User: What surface of the target does this antibody Fv cover?

Reply: It covers a set of strands and their neighbouring loops on a bacterial DUF2283 domain-containing protein, where acidic side chains lie among hydrophobic ones. All structures and binding changes discussed here are computed predictions, not observations.

User: The target sequence is: MKIEYDKEADALYIQLREAYVSDNIDIEEGITVDLDEKRHIVGIEVLDASKKLSLKDLVNITIENLPIEKVETSTV

The starting binder is: VH: QLQLQESGPGLVKPSETLTLTCTVSGGSISSIIVVYVWIRQPPGKGLEWIGHIYYDGEPNYNPSLKSRVTVSVDTSKNQFSLKLNSVAATDTALYYCARWVGLQSSVPYQIWGQGTLVTVSS VL: QSALTQPASVSGSPGQSITISCTGTSSDDVDLNKVSWYQQHPGKAPELMIYKVSKRPSGVSDRFSGSKSGNTASLTISGLQAEDEADYYCSSTDIEGVLVFGGGTKLTVL

Predicted structure:
Amino acid sequence: MKIEYDKEADALYIQLREAYVSDNIDIEEGITVDLDEKRHIVGIEVLDASKKLSLKDLVNITIENLPIEKVETSTV
Amino acid sequence: QLQLQESGPGLVKPSETLTLTCTVSGGSISSIIVVYVWIRQPPGKGLEWIGHIYYDGEPNYNPSLKSRVTVSVDTSKNQFSLKLNSVAATDTALYYCARWVGLQSSVPYQIWGQGTLVTVSS
Amino acid sequence: QSALTQPASVSGSPGQSITISCTGTSSDDVDLNKVSWYQQHPGKAPELMIYKVSKRPSGVSDRFSGSKSGNTASLTISGLQAEDEADYYCSSTDIEGVLVFGGGTKLTVL
Repeated sequence: MKIEYDKEADALYIQLREAYVSDNIDIEEGITVDLDEKRHIVGIEVLDASKKLSLKDLVNITIENLPIEKVETSTV
Repeated sequence: QLQLQESGPGLVKPSETLTLTCTVSGGSISSIIVVYVWIRQPPGKGLEWIGHIYYDGEPNYNPSLKSRVTVSVDTSKNQFSLKLNSVAATDTALYYCARWVGLQSSVPYQIWGQGTLVTVSS
Repeated sequence: QSALTQPASVSGSPGQSITISCTGTSSDDVDLNKVSWYQQHPGKAPELMIYKVSKRPSGVSDRFSGSKSGNTASLTISGLQAEDEADYYCSSTDIEGVLVFGGGTKLTVL
């Protein structure tokens, strides 16, 4: 899973899995869900991200209660 | 601020290969949701999409040009390129590069270069 | 012939509203839900005015609006001004992701 911020567009991308994006759905203004050919989610595009989220909060990502063992997390 | 600049020859002889480079300044070329696009416009005519590519993905091309065209990205130089083989007079056009943010028609943020005129003539 | 058809020219007077059409052919799989509109002044690169039928990018005047009905997308410019005189292009993708532009419409402000 990758989280990327494009400062030129003020756009945040949450890539849930690596797949070709063939379509998308707007959930609300500035929030788009990307879909593969079978209409399964690939990622989430967030426009005007600094107005919708505190980008500062993305510095600290915590994944709690994983049922097997600790997994290393990536931050953006 | 982010800017795009096309560079390459202004004059190319028929049957030769046209190579154009687009240099991105003031921003990163390595972004997952950014599409690098080539579009051309023959003098006095409309816009024609040539092709596009993500920085780490497969290119997509206009079917009418697919047999002659290659689009590529060089992240180390912050550049993307167009190669068009076997040019003819009908390839004379103003060539634009562009950086579009968003996937699959959801491209609300676009930066275009100013265009570079390429003439195909003996 | 482009899979998207536009009138060659339209004209209007300052203060009026005008509409530019963009019609898909019945034999093509062009997705009119993905239509974009571009404005191009002479000697300049195209500028995105509308995307996904009716959405305006940041900085684009609300005098520009988009819609679709059936197999035709439309760009409407209200309160027409002299600087709106330009070429206008629609674009969209077919089912395979191929980007197509319409032939362009020259808008003249009289």

How are their residues named?

Reply: H: marks the binder's heavy chain and L: its light chain, while target residues have no prefix. Numbering runs sequentially along each chain, following no antibody scheme.

User: Framework residue L:Y51 only grazes L47. How does L:Y51D compare with the starting design?

Reply: It probably matches it. Aspartate finds no stable contact, and the tyrosine apparently contributes little. The start remains the running best, which only a better mutant replaces.

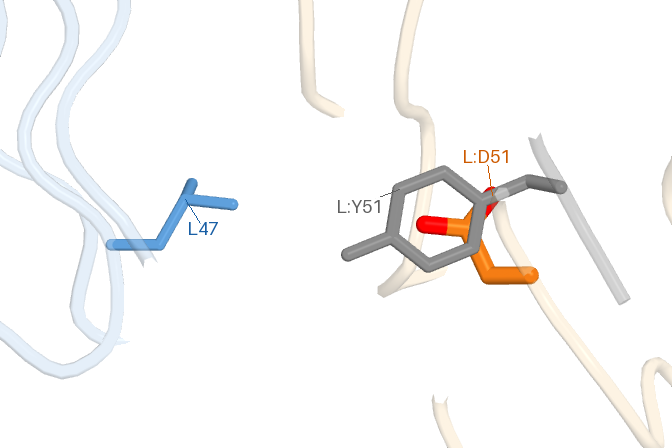
L:Y51D beside L47, with the old side chain gray, the new one orange and the target blue. The close-ups each come from a single predicted structure, whose polar contacts are dashed; the text follows the consensus of the predictions, so the two can differ.

User: In CDR-H3, H:L103 rests on Y13 and V21, and its backbone hydrogen-bonds to N24. Does H:L103I hold on as well?

Reply: Yes, just as well in the prediction. Isoleucine loses the hydrogen bond but keeps both packing partners, which seems to be enough.

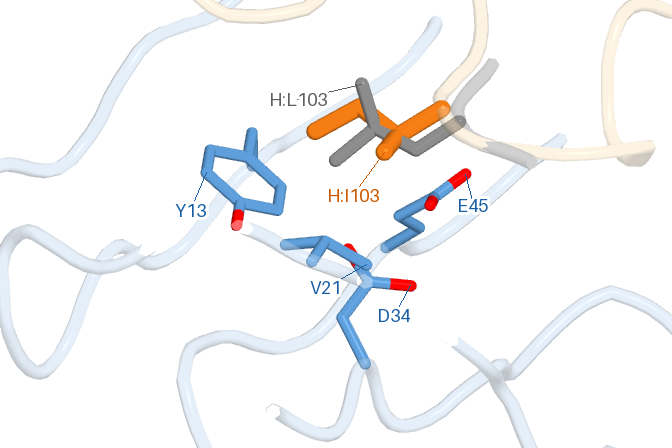
H:L103I with Y13, V21, D34 and E45.

User: H:Q104 touches V21 and S22 and hydrogen-bonds with Y20, N24 and the V21 backbone. How does H:Q104F affect the favourability of binding?

Reply: It is predicted to stay about level. Phenylalanine lies against V21, S22 and D23, and L:K34 gains a salt bridge to D23, perhaps offsetting the lost hydrogen bonds.

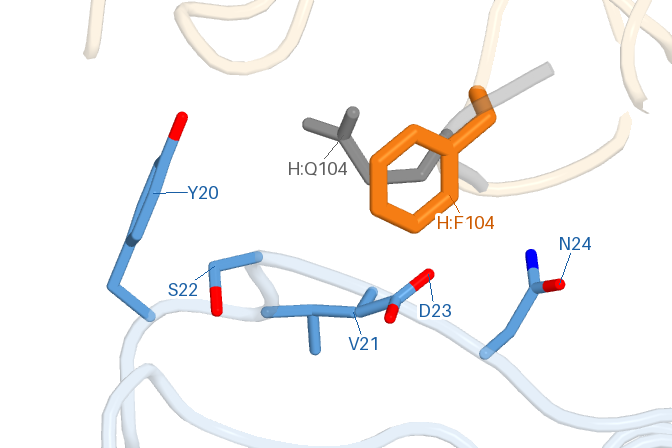
H:Q104F with the target stretch from Y20 to N24.

User: H:R99, in CDR-H3, forms a salt bridge with D6. Would H:R99K be a step backward?

Reply: No, the prediction is more like standing still. Lysine keeps the bridge, suggesting that either positive side chain serves.

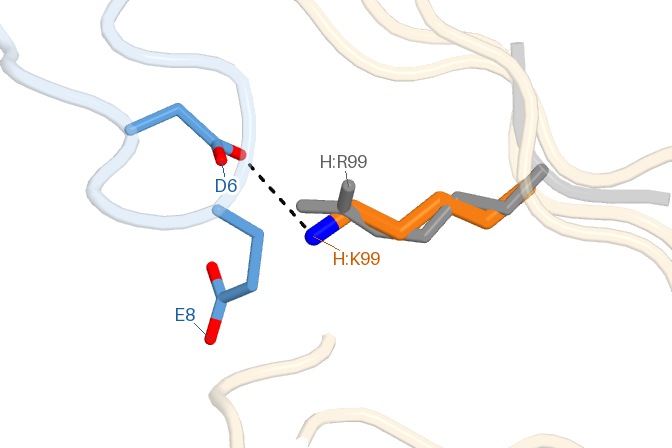
H:R99K with D6 and E8.

User: How does H:R99I, replacing that same partner of D6, compare with the running best?

Reply: It probably underperforms it. No reliable pose emerges, so its contacts are unknown, but isoleucine has no charge to offer D6.

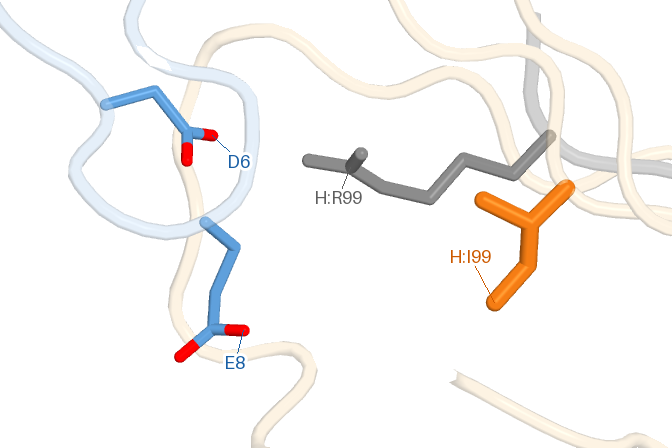
H:R99I with D6 and E8.

User: In CDR-H1, H:I32 contacts K2, E4, Y13 and Q15, with a backbone hydrogen bond to E4. Does H:I32V keep the same grip?

Reply: Yes, the modelled grip is about equal. Valine retains the hydrogen bond and the packing on E4 and Y13, so reaching K2 and Q15 looks dispensable.

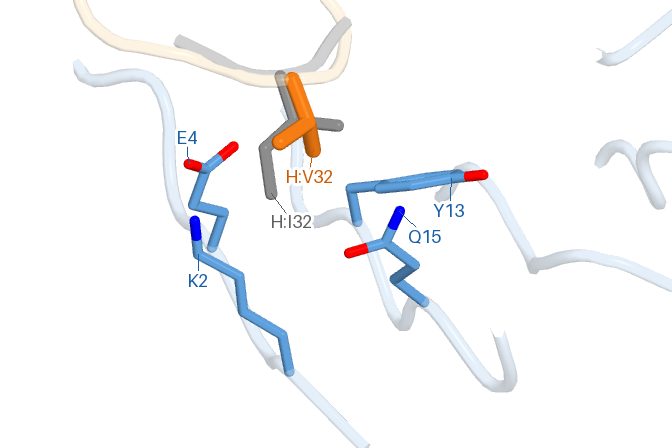
H:I32V with K2, E4, Y13 and Q15.

User: Back at L:Y51, on the fringe of L47, what does L:Y51H do to the binding energy?

Reply: The computed energy hardly moves. Histidine, like aspartate, makes no lasting contact, which fits a peripheral position.

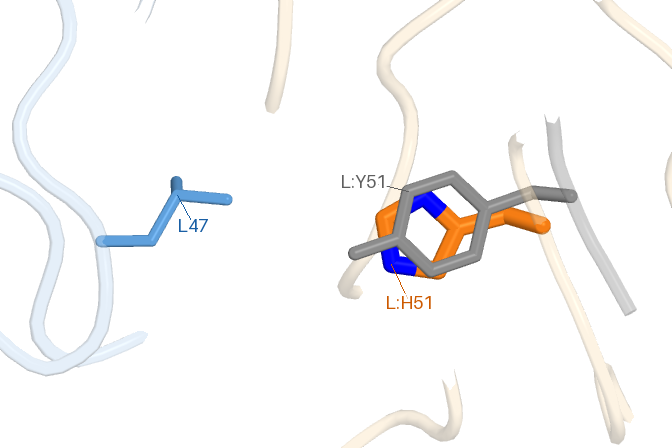
L:Y51H beside L47.

User: Would H:R99M, exchanging the arginine that pairs with D6 for methionine, be a setback?

Reply: Yes, predicted binding worsens, and the binder cannot be placed with confidence. Methionine is long and flexible like lysine but neutral, so charge is probably what matters.

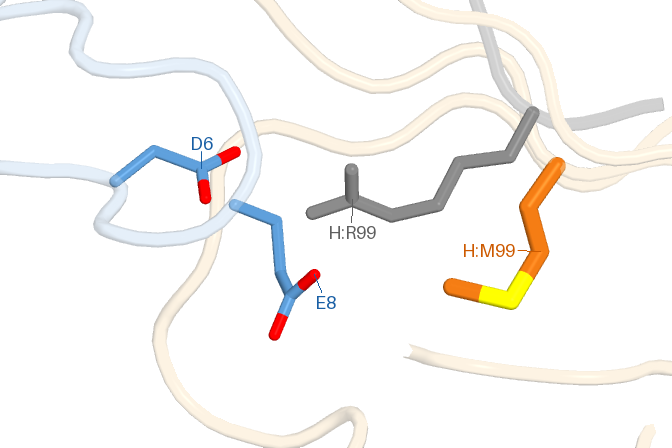
H:R99M with D6 and E8.

User: In CDR-L2, L:K52 hydrogen-bonds to N24 and forms a salt bridge with D26. How does L:K52L measure up?

Reply: It probably falls short of the running best. The pose is uncertain, but leucine can make neither polar interaction, a plausible cause.

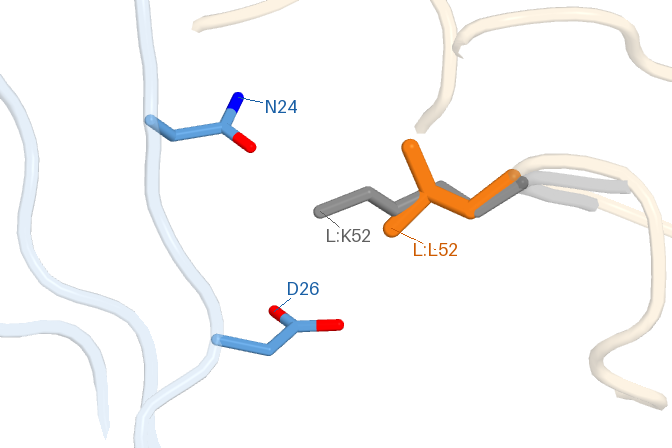
L:K52L with N24 and D26.

User: Does the binder hold on as well with H:I32S, replacing the isoleucine that touches K2, E4, Y13 and Q15?

Reply: Yes, it is expected to. Serine keeps only the backbone hydrogen bond to E4, further evidence that isoleucine's packing adds little.

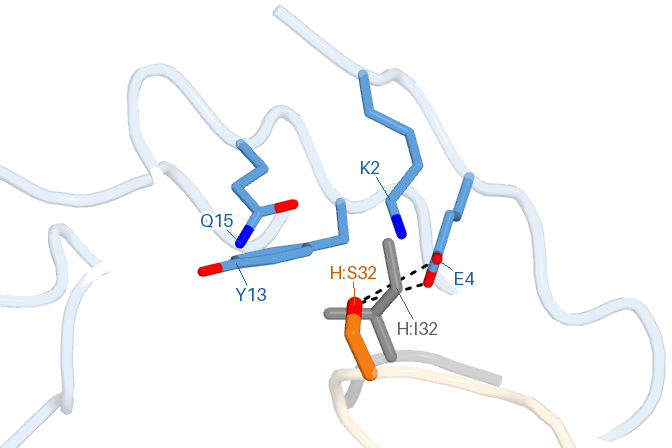
H:I32S with K2, E4, Y13 and Q15.

User: H:L103F puts a ring where leucine meets Y13, V21 and N24. How does the favourability of binding respond?

Reply: It goes up in the prediction, and this mutant becomes the running best. Phenylalanine keeps Y13 and V21, reaches D34 and moves its backbone hydrogen bond from N24 to E45. The ring may fill this surface better, though new salt bridges from L:K34 to D23 and L:K55 to E29 could also contribute.

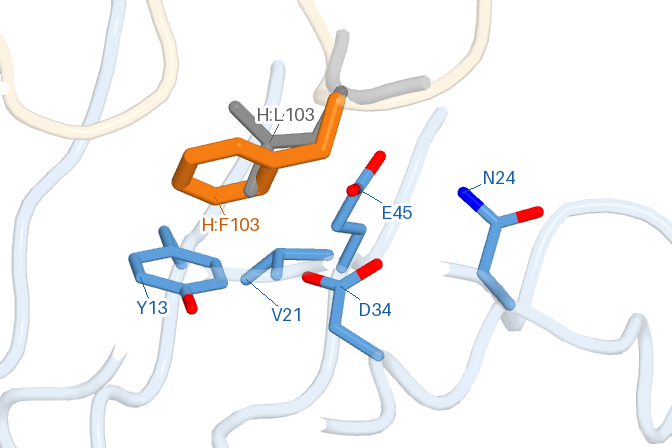
H:L103F with Y13, V21, N24, D34 and E45.

User: Next door, H:G102 just brushes E45. Would adding H:G102A be a step backward?

Reply: No, it is a predicted step forward, and the running best now carries both mutations. Alanine has no steady contact itself, but the pose shifts. H:F103 gives up V21, D34 and its bond to E45 while gaining A11 and L12, and H:V101 reaches D6. Alanine is less flexible than glycine and may favour a useful loop shape.

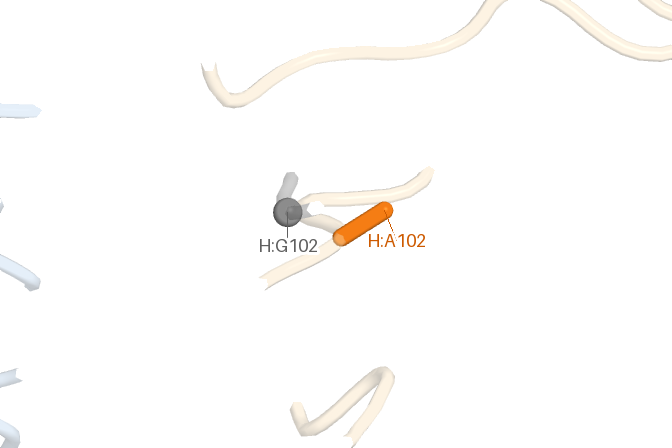
H:G102A, with the old binder laid onto the new pose and no target residue near enough to draw.

User: H:I33, in CDR-H1, leans on Y13. How does H:I33H compare with this running best?

Reply: It probably underperforms by a wide margin. There is no trustworthy pose to explain why, though a polar ring may fit poorly where an aliphatic side chain sits.

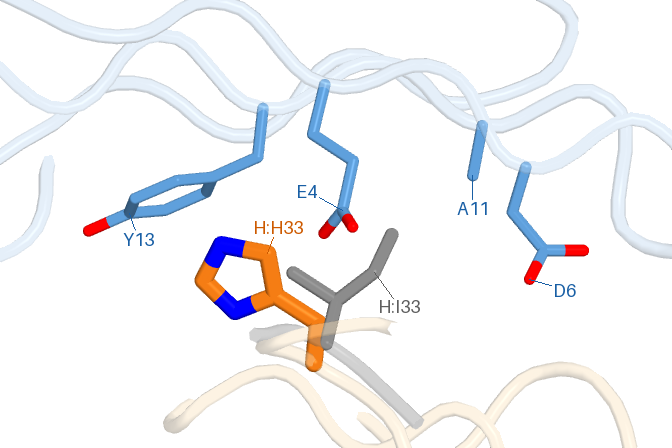
H:I33H with E4, D6, A11 and Y13.

User: H:Y109, in CDR-H3, lies against loop residues E8 and A9. Does H:Y109H hold on as firmly?

Reply: Yes, about as firmly, as modelled. Histidine covers the same residues and hydrogen-bonds to the E8 backbone, so either ring seems adequate. The running best keeps tyrosine.

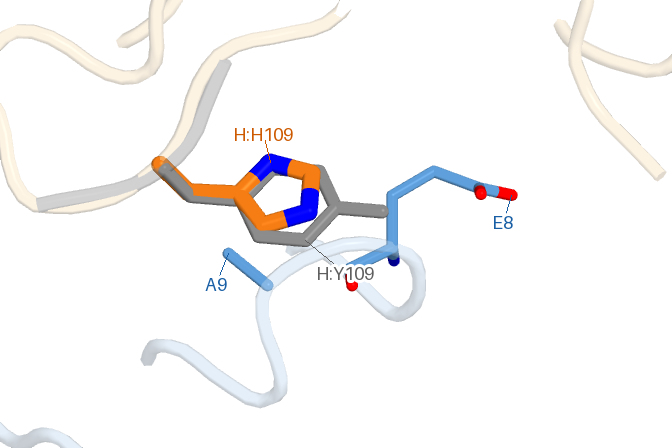
H:Y109H with E8 and A9.

User: H:V101 sits against D6 and A9. How does H:V101Y affect the favourability of binding?

Reply: It drops sharply in the prediction. Tyrosine adds contact with A11, but the binder shifts and H:F103 loses A11, L12 and Y13. The extra bulk seems to displace that ring.

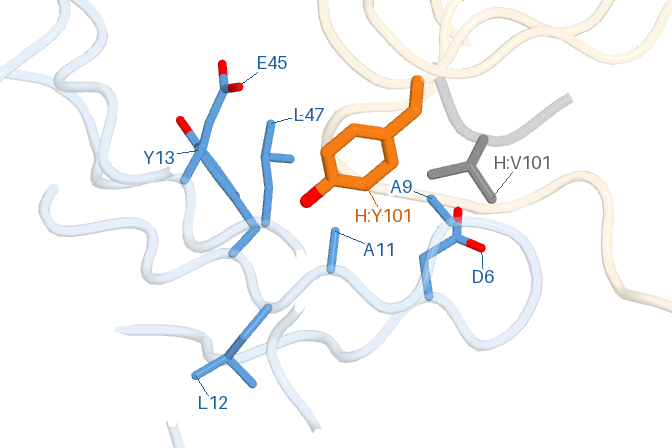
H:V101Y with target residues including D6, A9, A11, L12 and Y13.

User: H:Q104 now contacts V21 and D34, with a backbone hydrogen bond to E45. Would H:Q104G set the binder back?

Reply: Yes, predicted binding is far worse. Glycine only skims those residues, H:F103 loses L12, and H:S105 loses its backbone bond to E45. A side chain here may help seat the whole loop.

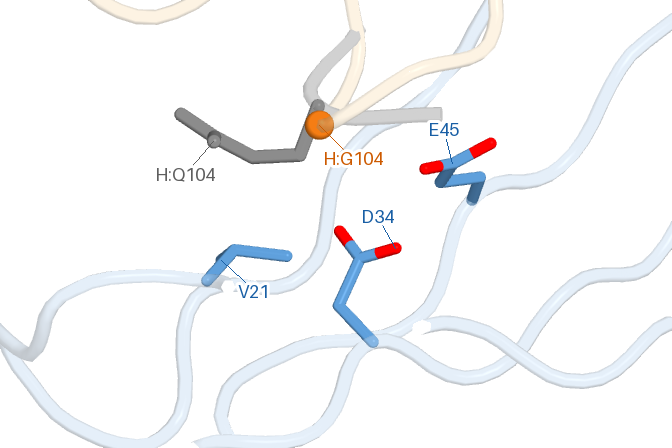
H:Q104G with V21, D34 and E45.

User: How does H:Q104V fare at that same spot by V21, D34 and E45?

Reply: It probably falls far below the running best. Valine keeps only V21, and H:F103 loses A11 and L12. A longer side chain without beta branching may be needed, which also fits the tolerance of phenylalanine, although that comes from the earlier pose.

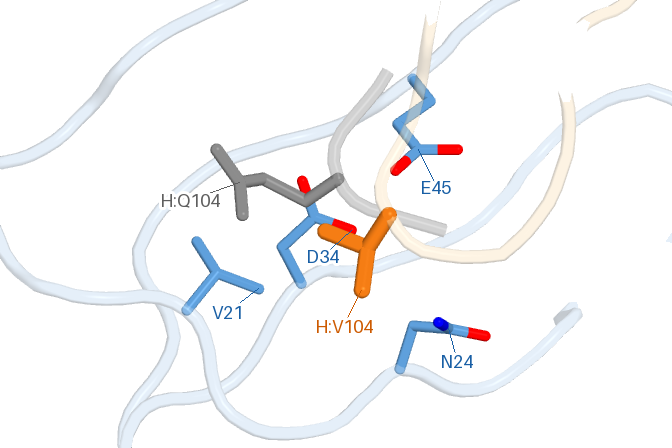
H:Q104V with V21, N24, D34 and E45.

User: H:I32 now touches E4 and Y13, keeping its backbone bond to E4. What does H:I32P do to the favourability of binding?

Reply: It is predicted to rise, and the mutation joins the running best. Proline touches only E4, without the hydrogen bond. H:S31 switches its hydrogen bond from E4 to D6, H:I33 leaves Y13 for E4 and D6, and H:V101 loses D6. Since valine and serine change little, the gain may come from proline constraining the backbone and repositioning its neighbours.

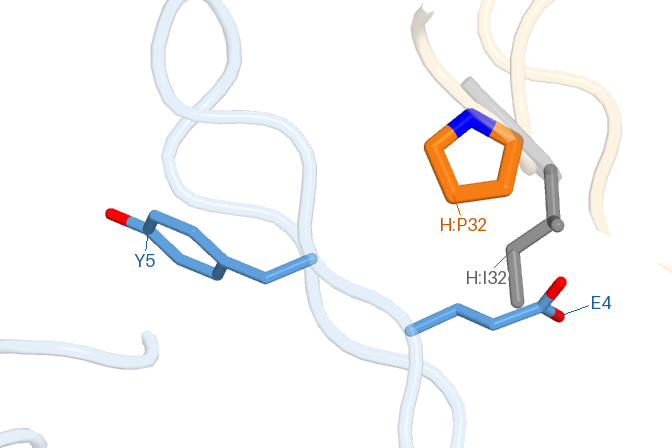
H:I32P with E4 and Y5, the old binder laid onto the new pose.

User: Which design is best overall?

Reply: The one combining H:I32P, H:G102A and H:L103F, which has a confidently modelled interface and is predicted to bind far better than the start.

Its sequence is: VH: QLQLQESGPGLVKPSETLTLTCTVSGGSISSPIVVYVWIRQPPGKGLEWIGHIYYDGEPNYNPSLKSRVTVSVDTSKNQFSLKLNSVAATDTALYYCARWVAFQSSVPYQIWGQGTLVTVSS VL: QSALTQPASVSGSPGQSITISCTGTSSDDVDLNKVSWYQQHPGKAPELMIYKVSKRPSGVSDRFSGSKSGNTASLTISGLQAEDEADYYCSSTDIEGVLVFGGGTKLTVL

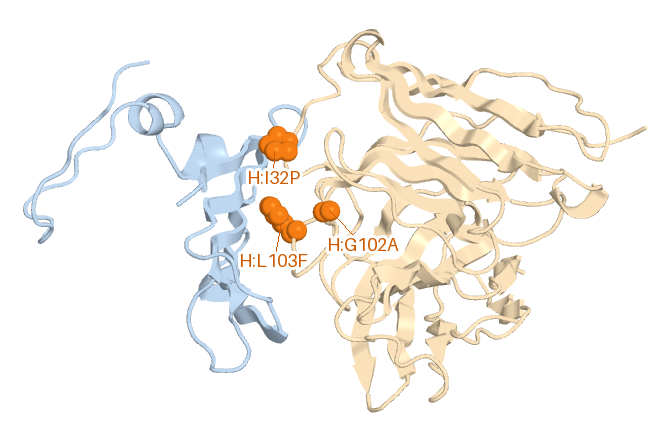
The final complex, with the target pale blue, the binder pale orange and the side chains that differ from the start as orange spheres.

User: What does this target want from a binder?

Reply: The predictions favour positive charges facing its aspartates: arginine or lysine at H:99 for D6, and lysine at L:52 for D26 and nearby N24. L:K55 also pairs with D26, though no mutant tests it.

On the strands they favour phenylalanine at H:103, which ends up against L12, E45, V46 and L47. Beside it, a long side chain such as H:Q104 covers V21, while the backbones of H:Q104 and H:S105 bond to E45. Alanine at H:102 and proline at H:32 seem to help through loop shape. Aliphatic H:I33 suits the patch at E4, D6 and A11, and tyrosine or histidine at H:109 suits E8 and A9.

The predictions argue against neutral hydrophobic replacements at H:99 or L:52, histidine at H:33, a bulky ring at H:101, and glycine or valine at H:104.